The starting design was a 64-residue helical minibinder that lay across an AP2 domain protein from Enterobacteriaceae.

Target sequence: MNDHLSQRYLLECFDYAPDTGLLSWRRRPIHHFTSEVAMNRFNGRFTGKEASSSLNGRYLYVCVNKKHHLCHRIVWCMHHGSWPEDDVDHINGNKCDNRIENLRCVNRSQNMSNVGMQKNNSSGFIGVFWASREAKWMAVVAHNKKNIRLGMFDCPIQAALAYNAGALKYHGSYAQKKVDINIKAIELARSE

Starting design: MPSFEEMIQDHRNRVLAGIAEGATREMVARFLENAAASLDPDELEEYDAFMEEMFRAYEEHMRQ

Backbone model:
């Protein structure tokens, strides 16, 4: 999951050509680096060059802030404005062909979840529970008779957003009503 | 963000798997170089030694 990188950050890093699939480095600003030396070194070497690499010819990856990311998910976020809610698949089967027309978001599961039947939890958000040992809000979705922990958060709104993403990932269209309920609850919480 | 040591272990695993699956020397070099540019000066010398270790692993694989 690329939960540390926003679309704005990606647009500051890269130029994406949707018609060719090419991802190239832009000149990156100082706030992307720990030092001006690191920035000048990176920008002097990489600006304008292809950012992706592969060690096996199957998927393309890019390294950002010491971590590797799947390029097709990166370019999806850059082009559509948000991270894909499900897996992104290559229509023609060529996983190095990242033209936007060759990418689609696929649903892997539509099983209903017992977590979504709980109507009276104290957080005000579906799938969000207080974890008293950790003193944090926990996001949980049920899948295949197991509770999947989606993360721990200081803010229950962030946990609700994580639930919505996980619920769509695991349950697809069956989760949409619960997701909409959480969206309305988030809007109400922010309007106070 | 991962620690330098976590990054090194991740990169070692990826490079060794790639070599076993037929990665070329150019593919290995490009993979390693992308990471080096964002490192602090005190990390770069150690990363350069790691890069040499990976190129030696590549060359040893090719001799087999």
């Amino acid at each position: 999951m690329n939960d540390h990188l926003s679309q704005r950050y990606l647009l500051e890093c890269f130029d994406y050509a949707p018609d060719t699939g090419l991802l190239s480095w832009r000149r990156r600003p100082i706030h992307h680096f720990t030092s001006e030396v690191a920035m000048n070194r990176f920008n002097g070497r990489f600006t304008g060059k292809e950012a992706s690499s592969s060690l096996n010819g199957r998927y393309l990856y890019v390294c950002v802030n010491k971590k590797h990311h799947l390029c097709h998910r990166i370019v999806w976020c850059m082009h559509h404005g948000s991270w894909p809610e499900d897996d992104v698949d290559h229509i023609n089967g060529n996983k190095c062909d990242n033209r936007i027309e060759n990418l689609r978001c696929v649903n892997r599961s539509q099983n209903m979840s017992n977590v979504g039947m709980q109507k009276n939890n104290s957080s005000g958000f579906i799938g969000v529970f207080w974890a008293s040992r950790e003193a944090k809000w926990m996001a949980v979705v049920a899948h295949n008779k197991k509770n999947i922990r989606l993360g721990m958060f200081d803010c229950p709104i962030q946990a609700a957003l994580a639930y919505n993403a996980g619920a769509l990932k695991y349950h697809g269209s069956y989760a949409q009503k619960k997701v909409d309920i959480n969206i309305k609850a988030i809007e109400l919480a922010r309007s106070e | 963000m991962p620690s330098f040591e976590e990054m090194i272990q991740d990169h070692r695993n990826r490079v060794l798997a790639g070599i076993a699956e037929g990665a070329t020397r150019e593919m290995v070099a490009r993979f390693l170089e992308n990471a080096a540019a964002s490192l602090d000066p005190d990390e770069l010398e150690e990363y350069d030694a790691f890069m040499e270790e990976m190129f030696r692993a590549y060359e040893e694989h090719m001799r087999q």

The binder's second helix ran along the target from Arg45 and Phe46 to Leu55 and Cys63. Its N-terminus and first helix met the target's stretch from Asn65 to His68, while its third helix reached target Arg41 and Lys66. All structures described here were computed models, and the binding outcomes were predicted from them rather than measured.

## Round 1: positions 37 and 44

Binder Ala37 to Lys, together with Leu44 to Val, was predicted to destabilize the complex severely. Ala37 had rested against target Phe42 and Phe46, and Leu44 against target Arg41, but the variant could not be placed reliably on the target. A long, charged lysine plausibly did not fit where a methyl group had met aromatic rings, although the valine may also have contributed. The starting design remained the running best.

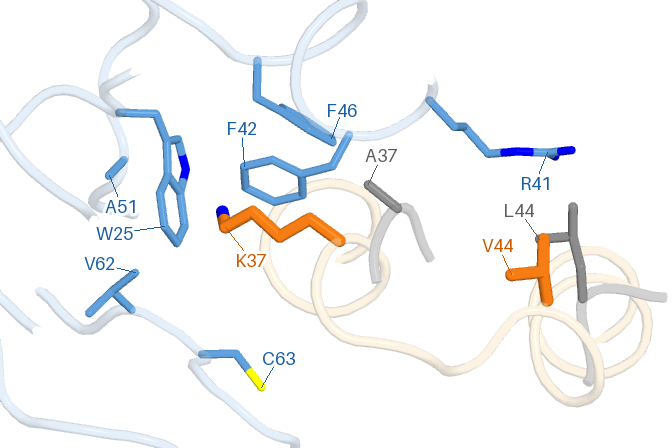
Ala37 to Lys and Leu44 to Val near target Arg41, Phe42 and Phe46, with old side chains gray, new ones orange and target residues blue. Here and below, any dashes link polar atoms that lie close in one sampled model; a bond that most other predictions lack is treated as absent in the text.

## Round 2: position 15

Changing Val15 to Phe in the binder's first helix made little predicted difference and was not retained. Both side chains only grazed target Leu55, so the larger ring apparently found no additional surface to cover.

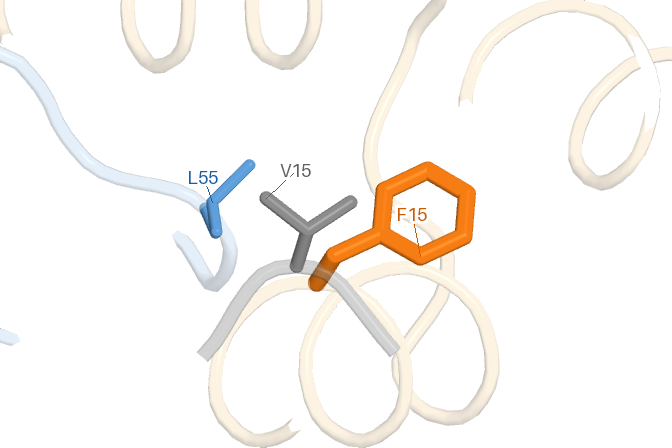
Val15 to Phe beside target Leu55.

## Round 3: position 7

For Met7 to Phe, also in the first helix, the predicted effect was strongly positive, and the variant became the running best. Both residues lay against target Lys66, so a change of partner did not explain the gain. A flat, rigid ring may have covered the hydrocarbon part of the lysine better than flexible methionine did.

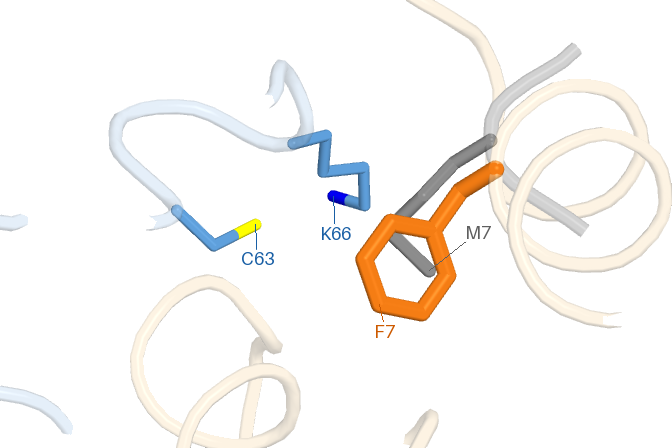
Met7 to Phe with target Cys63 and Lys66.

## Round 4: positions 18 and 30

Pairing Gly18 to Tyr with Arg30 to His had a large negative predicted effect, and neither was kept. Binder Gly18 had scarcely reached target Leu55, whereas tyrosine pressed against Leu55 and Asn56. Binder Arg30 had contacted target Ser53, formed a salt bridge with Glu50 and hydrogen-bonded to the Ser52 backbone; histidine held no lasting contact. Crowding by tyrosine or a poor fit of histidine could have been responsible.

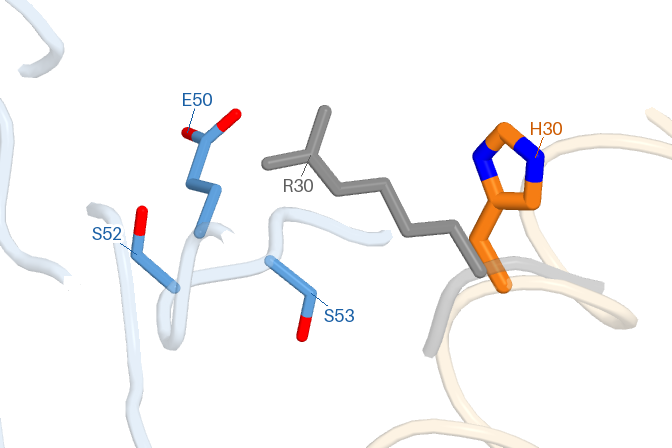
Arg30 to His near target Glu50, Ser52 and Ser53.

## Round 5: position 3

Ser3 to Thr, in the binder's N-terminal loop, left predicted stability essentially unchanged. Either small hydroxyl-bearing residue made only marginal contact with target Lys66, and the running best kept its serine.

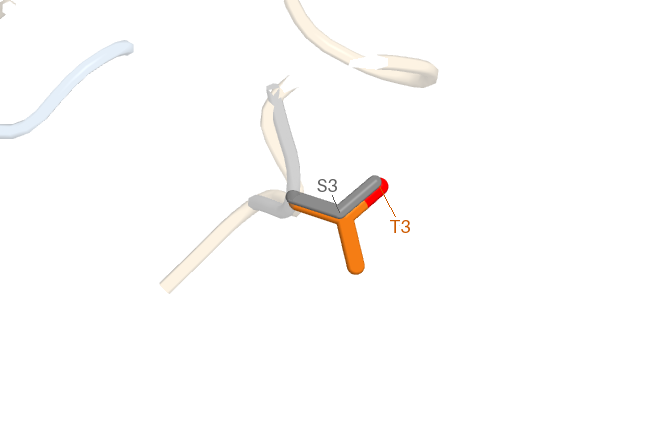
Ser3 to Thr, with no target residue near enough to be drawn.

## Round 6: position 27

The predicted effect of Met27 to Glu in the second helix was neutral, and methionine stayed. It had lain against target Leu55 and Asn56, while glutamate kept the Leu55 contact and hydrogen-bonded to the backbone of Asn56 and Gly57. Those bonds may only have repaid the cost of drawing a carboxylate out of water.

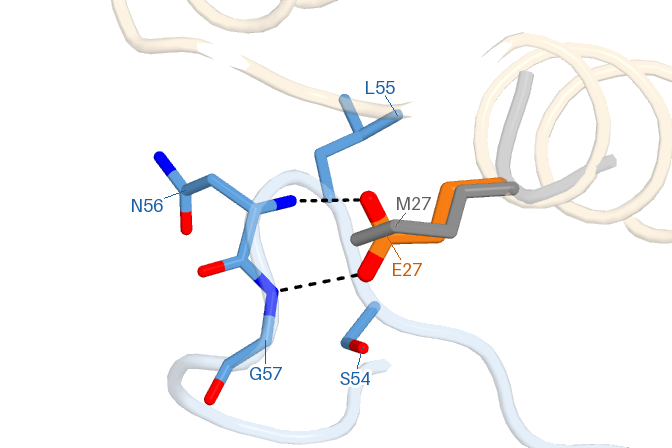
Met27 to Glu alongside target Leu55, Asn56 and Gly57.

## Round 7: position 30

Arg30 to Gln was predicted neither to stabilize nor to destabilize the complex appreciably, and was not adopted. Glutamine merely brushed target Glu50 and Ser53, giving up arginine's salt bridge and backbone hydrogen bond. These interactions thus seemed dispensable, as solvent-exposed polar contacts often are, and their loss alone was unlikely to explain round 4.

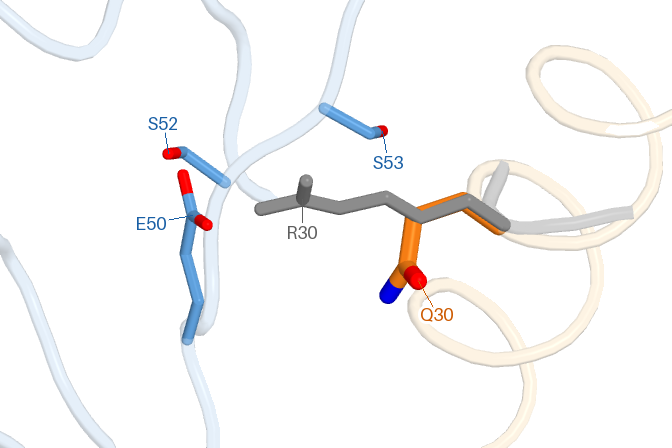
Arg30 to Gln near target Glu50, Ser52 and Ser53.

## Round 8: positions 4 and 38

Phe4 to Glu combined with Ser38 to Glu was predicted to destabilize the complex greatly, leaving the running best unchanged. Binder position 4 lost its faint contact with target Lys66. Binder Ser38 had hydrogen-bonded to the backbone of target Cys63, Asn65 and Lys66; glutamate kept the latter two bonds, contacted target Val64 and formed a salt bridge with target Arg28.

Nearby, however, binder Asn34 lost its hydrogen bonds to the backbone of target Ala51 and Ser52, and binder Ala37 left target Trp25. The longer side chain may have levered the second helix out of place, though neither substitution was tested alone.

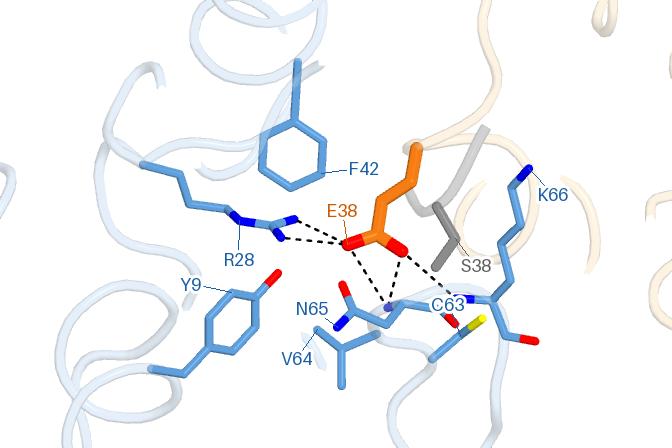
Ser38 to Glu among target Arg28, Cys63, Val64, Asn65 and Lys66.

## Round 9: position 3

With Ser3 to Tyr, the predicted effect was negative, and serine was again retained. Tyrosine likewise hardly reached target Lys66, but binder Met1 lost contact with target Asn65, and binder Pro2 with target Lys66 and Lys67. Since threonine had been tolerated, the ring's bulk probably displaced the N-terminal loop.

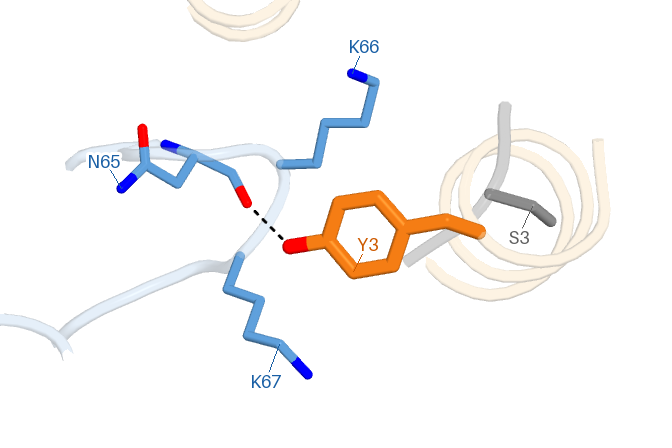
Ser3 to Tyr with target Asn65, Lys66 and Lys67.

## Round 10: positions 39 and 41

Leu39 to Val and Pro41 to Ile were together predicted to stabilize the complex, and both joined Phe7 in the running best. Leu39, in the loop before the binder's third helix, had only skimmed target Lys66, whereas the Val39 backbone hydrogen-bonded to target Arg41. Ile41 kept proline's contacts with target Ala38 and Arg41 and extended to Val37.

Elsewhere, binder Phe7 gained contact with target Cys63, and binder Phe4 and Ser38 engaged target Lys66 more closely, although binder His11 and Met27 lost packing contacts. This pattern suggested that the binder had settled differently, an effect attributable only to the pair.

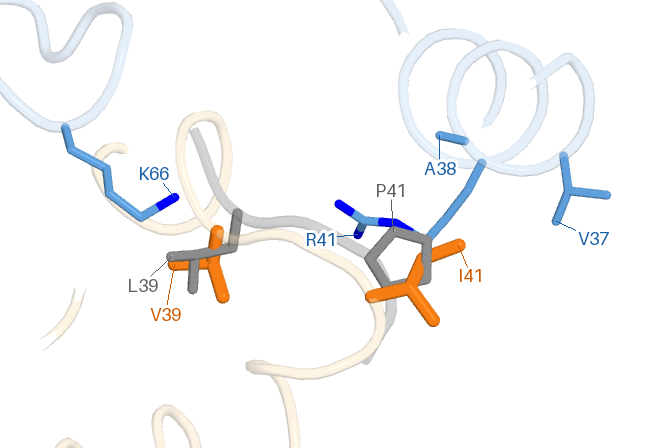
Pro41 to Ile and Leu39 to Val near target Val37, Ala38, Arg41 and Lys66.

## Round 11: positions 33 and 44

Introducing Glu33 to Leu with Leu44 to Gln had a negative predicted effect, so neither was carried forward. Binder Glu33's salt bridge with target Arg45 gave way to a glancing contact with target Phe46. Gln44 hydrogen-bonded to target Arg41 and Arg45, where leucine had leaned on Arg41. Binder Asn34 also lost a hydrogen bond to target Ser53, and Ile41 withdrew from target Val37 and Ala38. Neutral hydrogen bonds may have been a poor exchange for charge pairing on this basic helix, but the two substitutions were not separated.

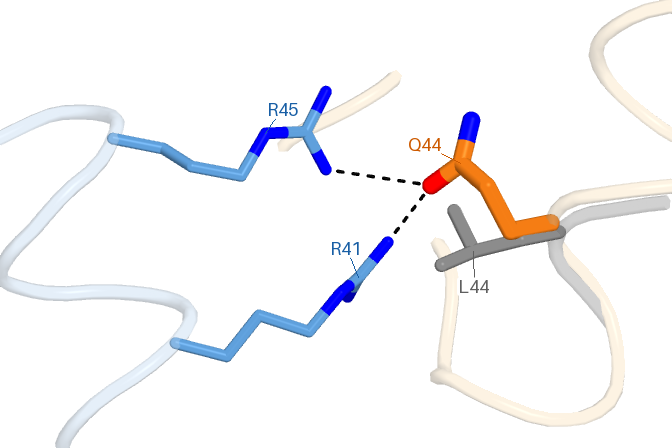
Leu44 to Gln beside target Arg41 and Arg45.

## Round 12: position 44

Leu44 to Phe produced no clear change in predicted stability, and leucine remained. Both rested on target Arg41, suggesting that either hydrophobic side chain could serve. Binder Glu21 gained a hydrogen bond to target Asn56, while Ile41 again left target Val37 and Ala38, so those contacts appeared inessential.

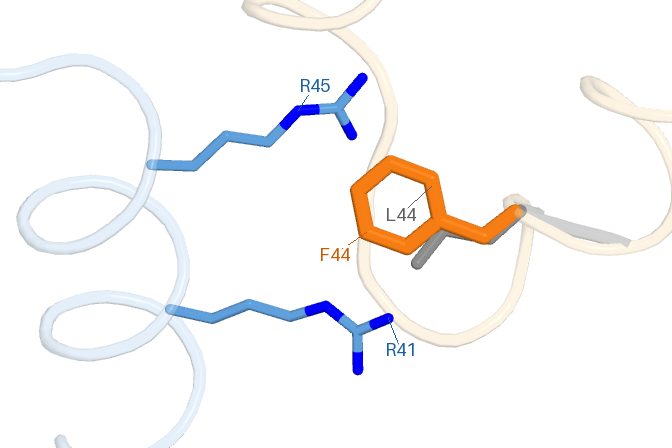
Leu44 to Phe beside target Arg41 and Arg45.

## Round 13: position 11

His11 to Thr in the first helix had a positive predicted effect and entered the running best. Both residues hydrogen-bonded to target His68, but with threonine present, binder Phe7 also reached His68, while binder Ala35 lost contact with target Cys63. The smaller side chain may have preserved the polar interaction while letting the two rings approach.

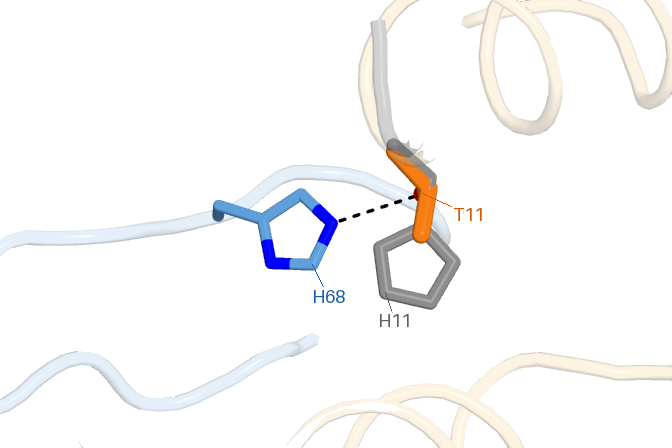
His11 to Thr next to target His68.

## Round 14: position 30

Changing Arg30 to Val was predicted to leave the complex about as stable as before, and arginine was kept. By this stage it lay against only target Ser53, which valine scarcely reached, while binder Met27 regained contact with target Leu55 and Asn56 in the variant. As in round 7, arginine seemed to contribute little.

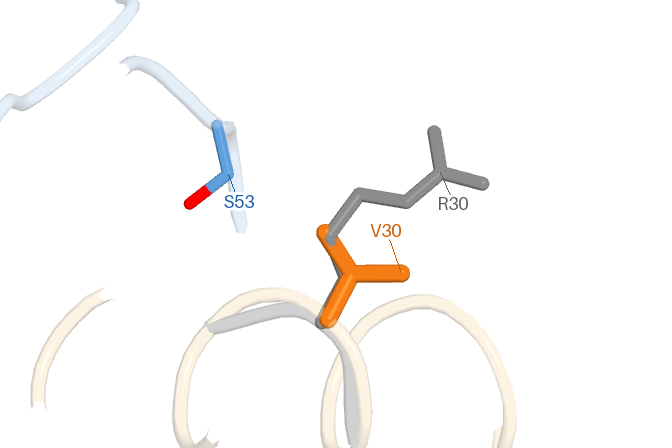
Arg30 to Val next to target Ser53.

## Round 15: position 18

For Gly18 to Ala, the predicted effect was negligible, and the running best stood. The added methyl group settled against target Leu55, and binder Met27 gained contact with target Asn56, without evident benefit. Room for alanine did not imply room for the tyrosine of round 4.

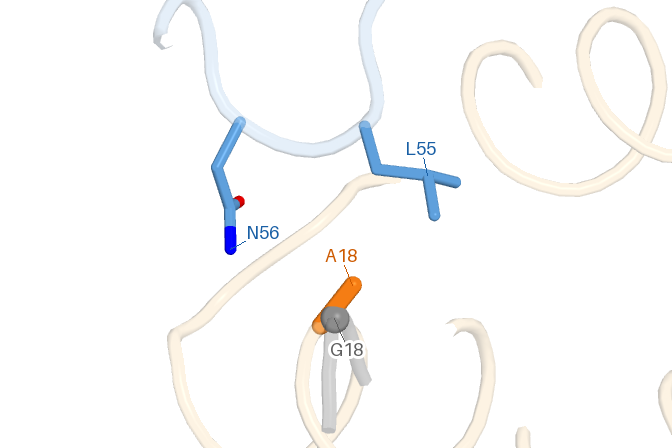
Gly18 to Ala near target Leu55 and Asn56.

## The resulting design and the target's preferences

The best design overall came from round 13 and carried Met7 to Phe, His11 to Thr, Leu39 to Val and Pro41 to Ile. It was predicted to form a far more stable complex than the starting design, and its interface was modelled with confidence.

Final design: MPSFEEFIQDTRNRVLAGIAEGATREMVARFLENAAASVDIDELEEYDAFMEEMFRAYEEHMRQ

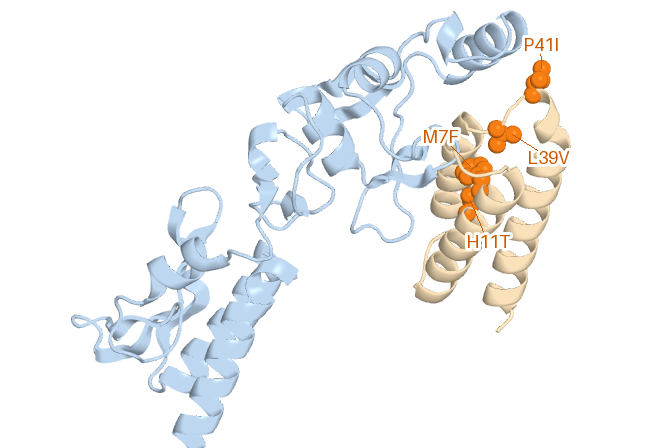
The whole final complex, with the target pale blue, the binder pale orange and side chains that differ from the start as orange spheres.

The predictions favored an aromatic ring at binder position 7, against target Cys63, Lys66 and His68, with a small hydrogen-bonding residue at position 11. They also favored Val39 and Ile41 as a pair beside target Arg41, and accepted leucine or phenylalanine at position 44.

In the binder's second helix, the favored design kept acidic Glu33 opposite target Arg45, polar Asn34 and Ser38 bonded to the target backbone, and small Ala37 against target Trp25, Phe42 and Phe46. Long, charged residues at positions 37 and 38, loss of the acid at 33 and a large ring at 18 all appeared best avoided, though each was seen only alongside another substitution. Tyrosine at position 3 was disfavored on its own. At binder positions 15, 18, 27 and 30, no substitution tried improved predicted binding, even when it added contacts.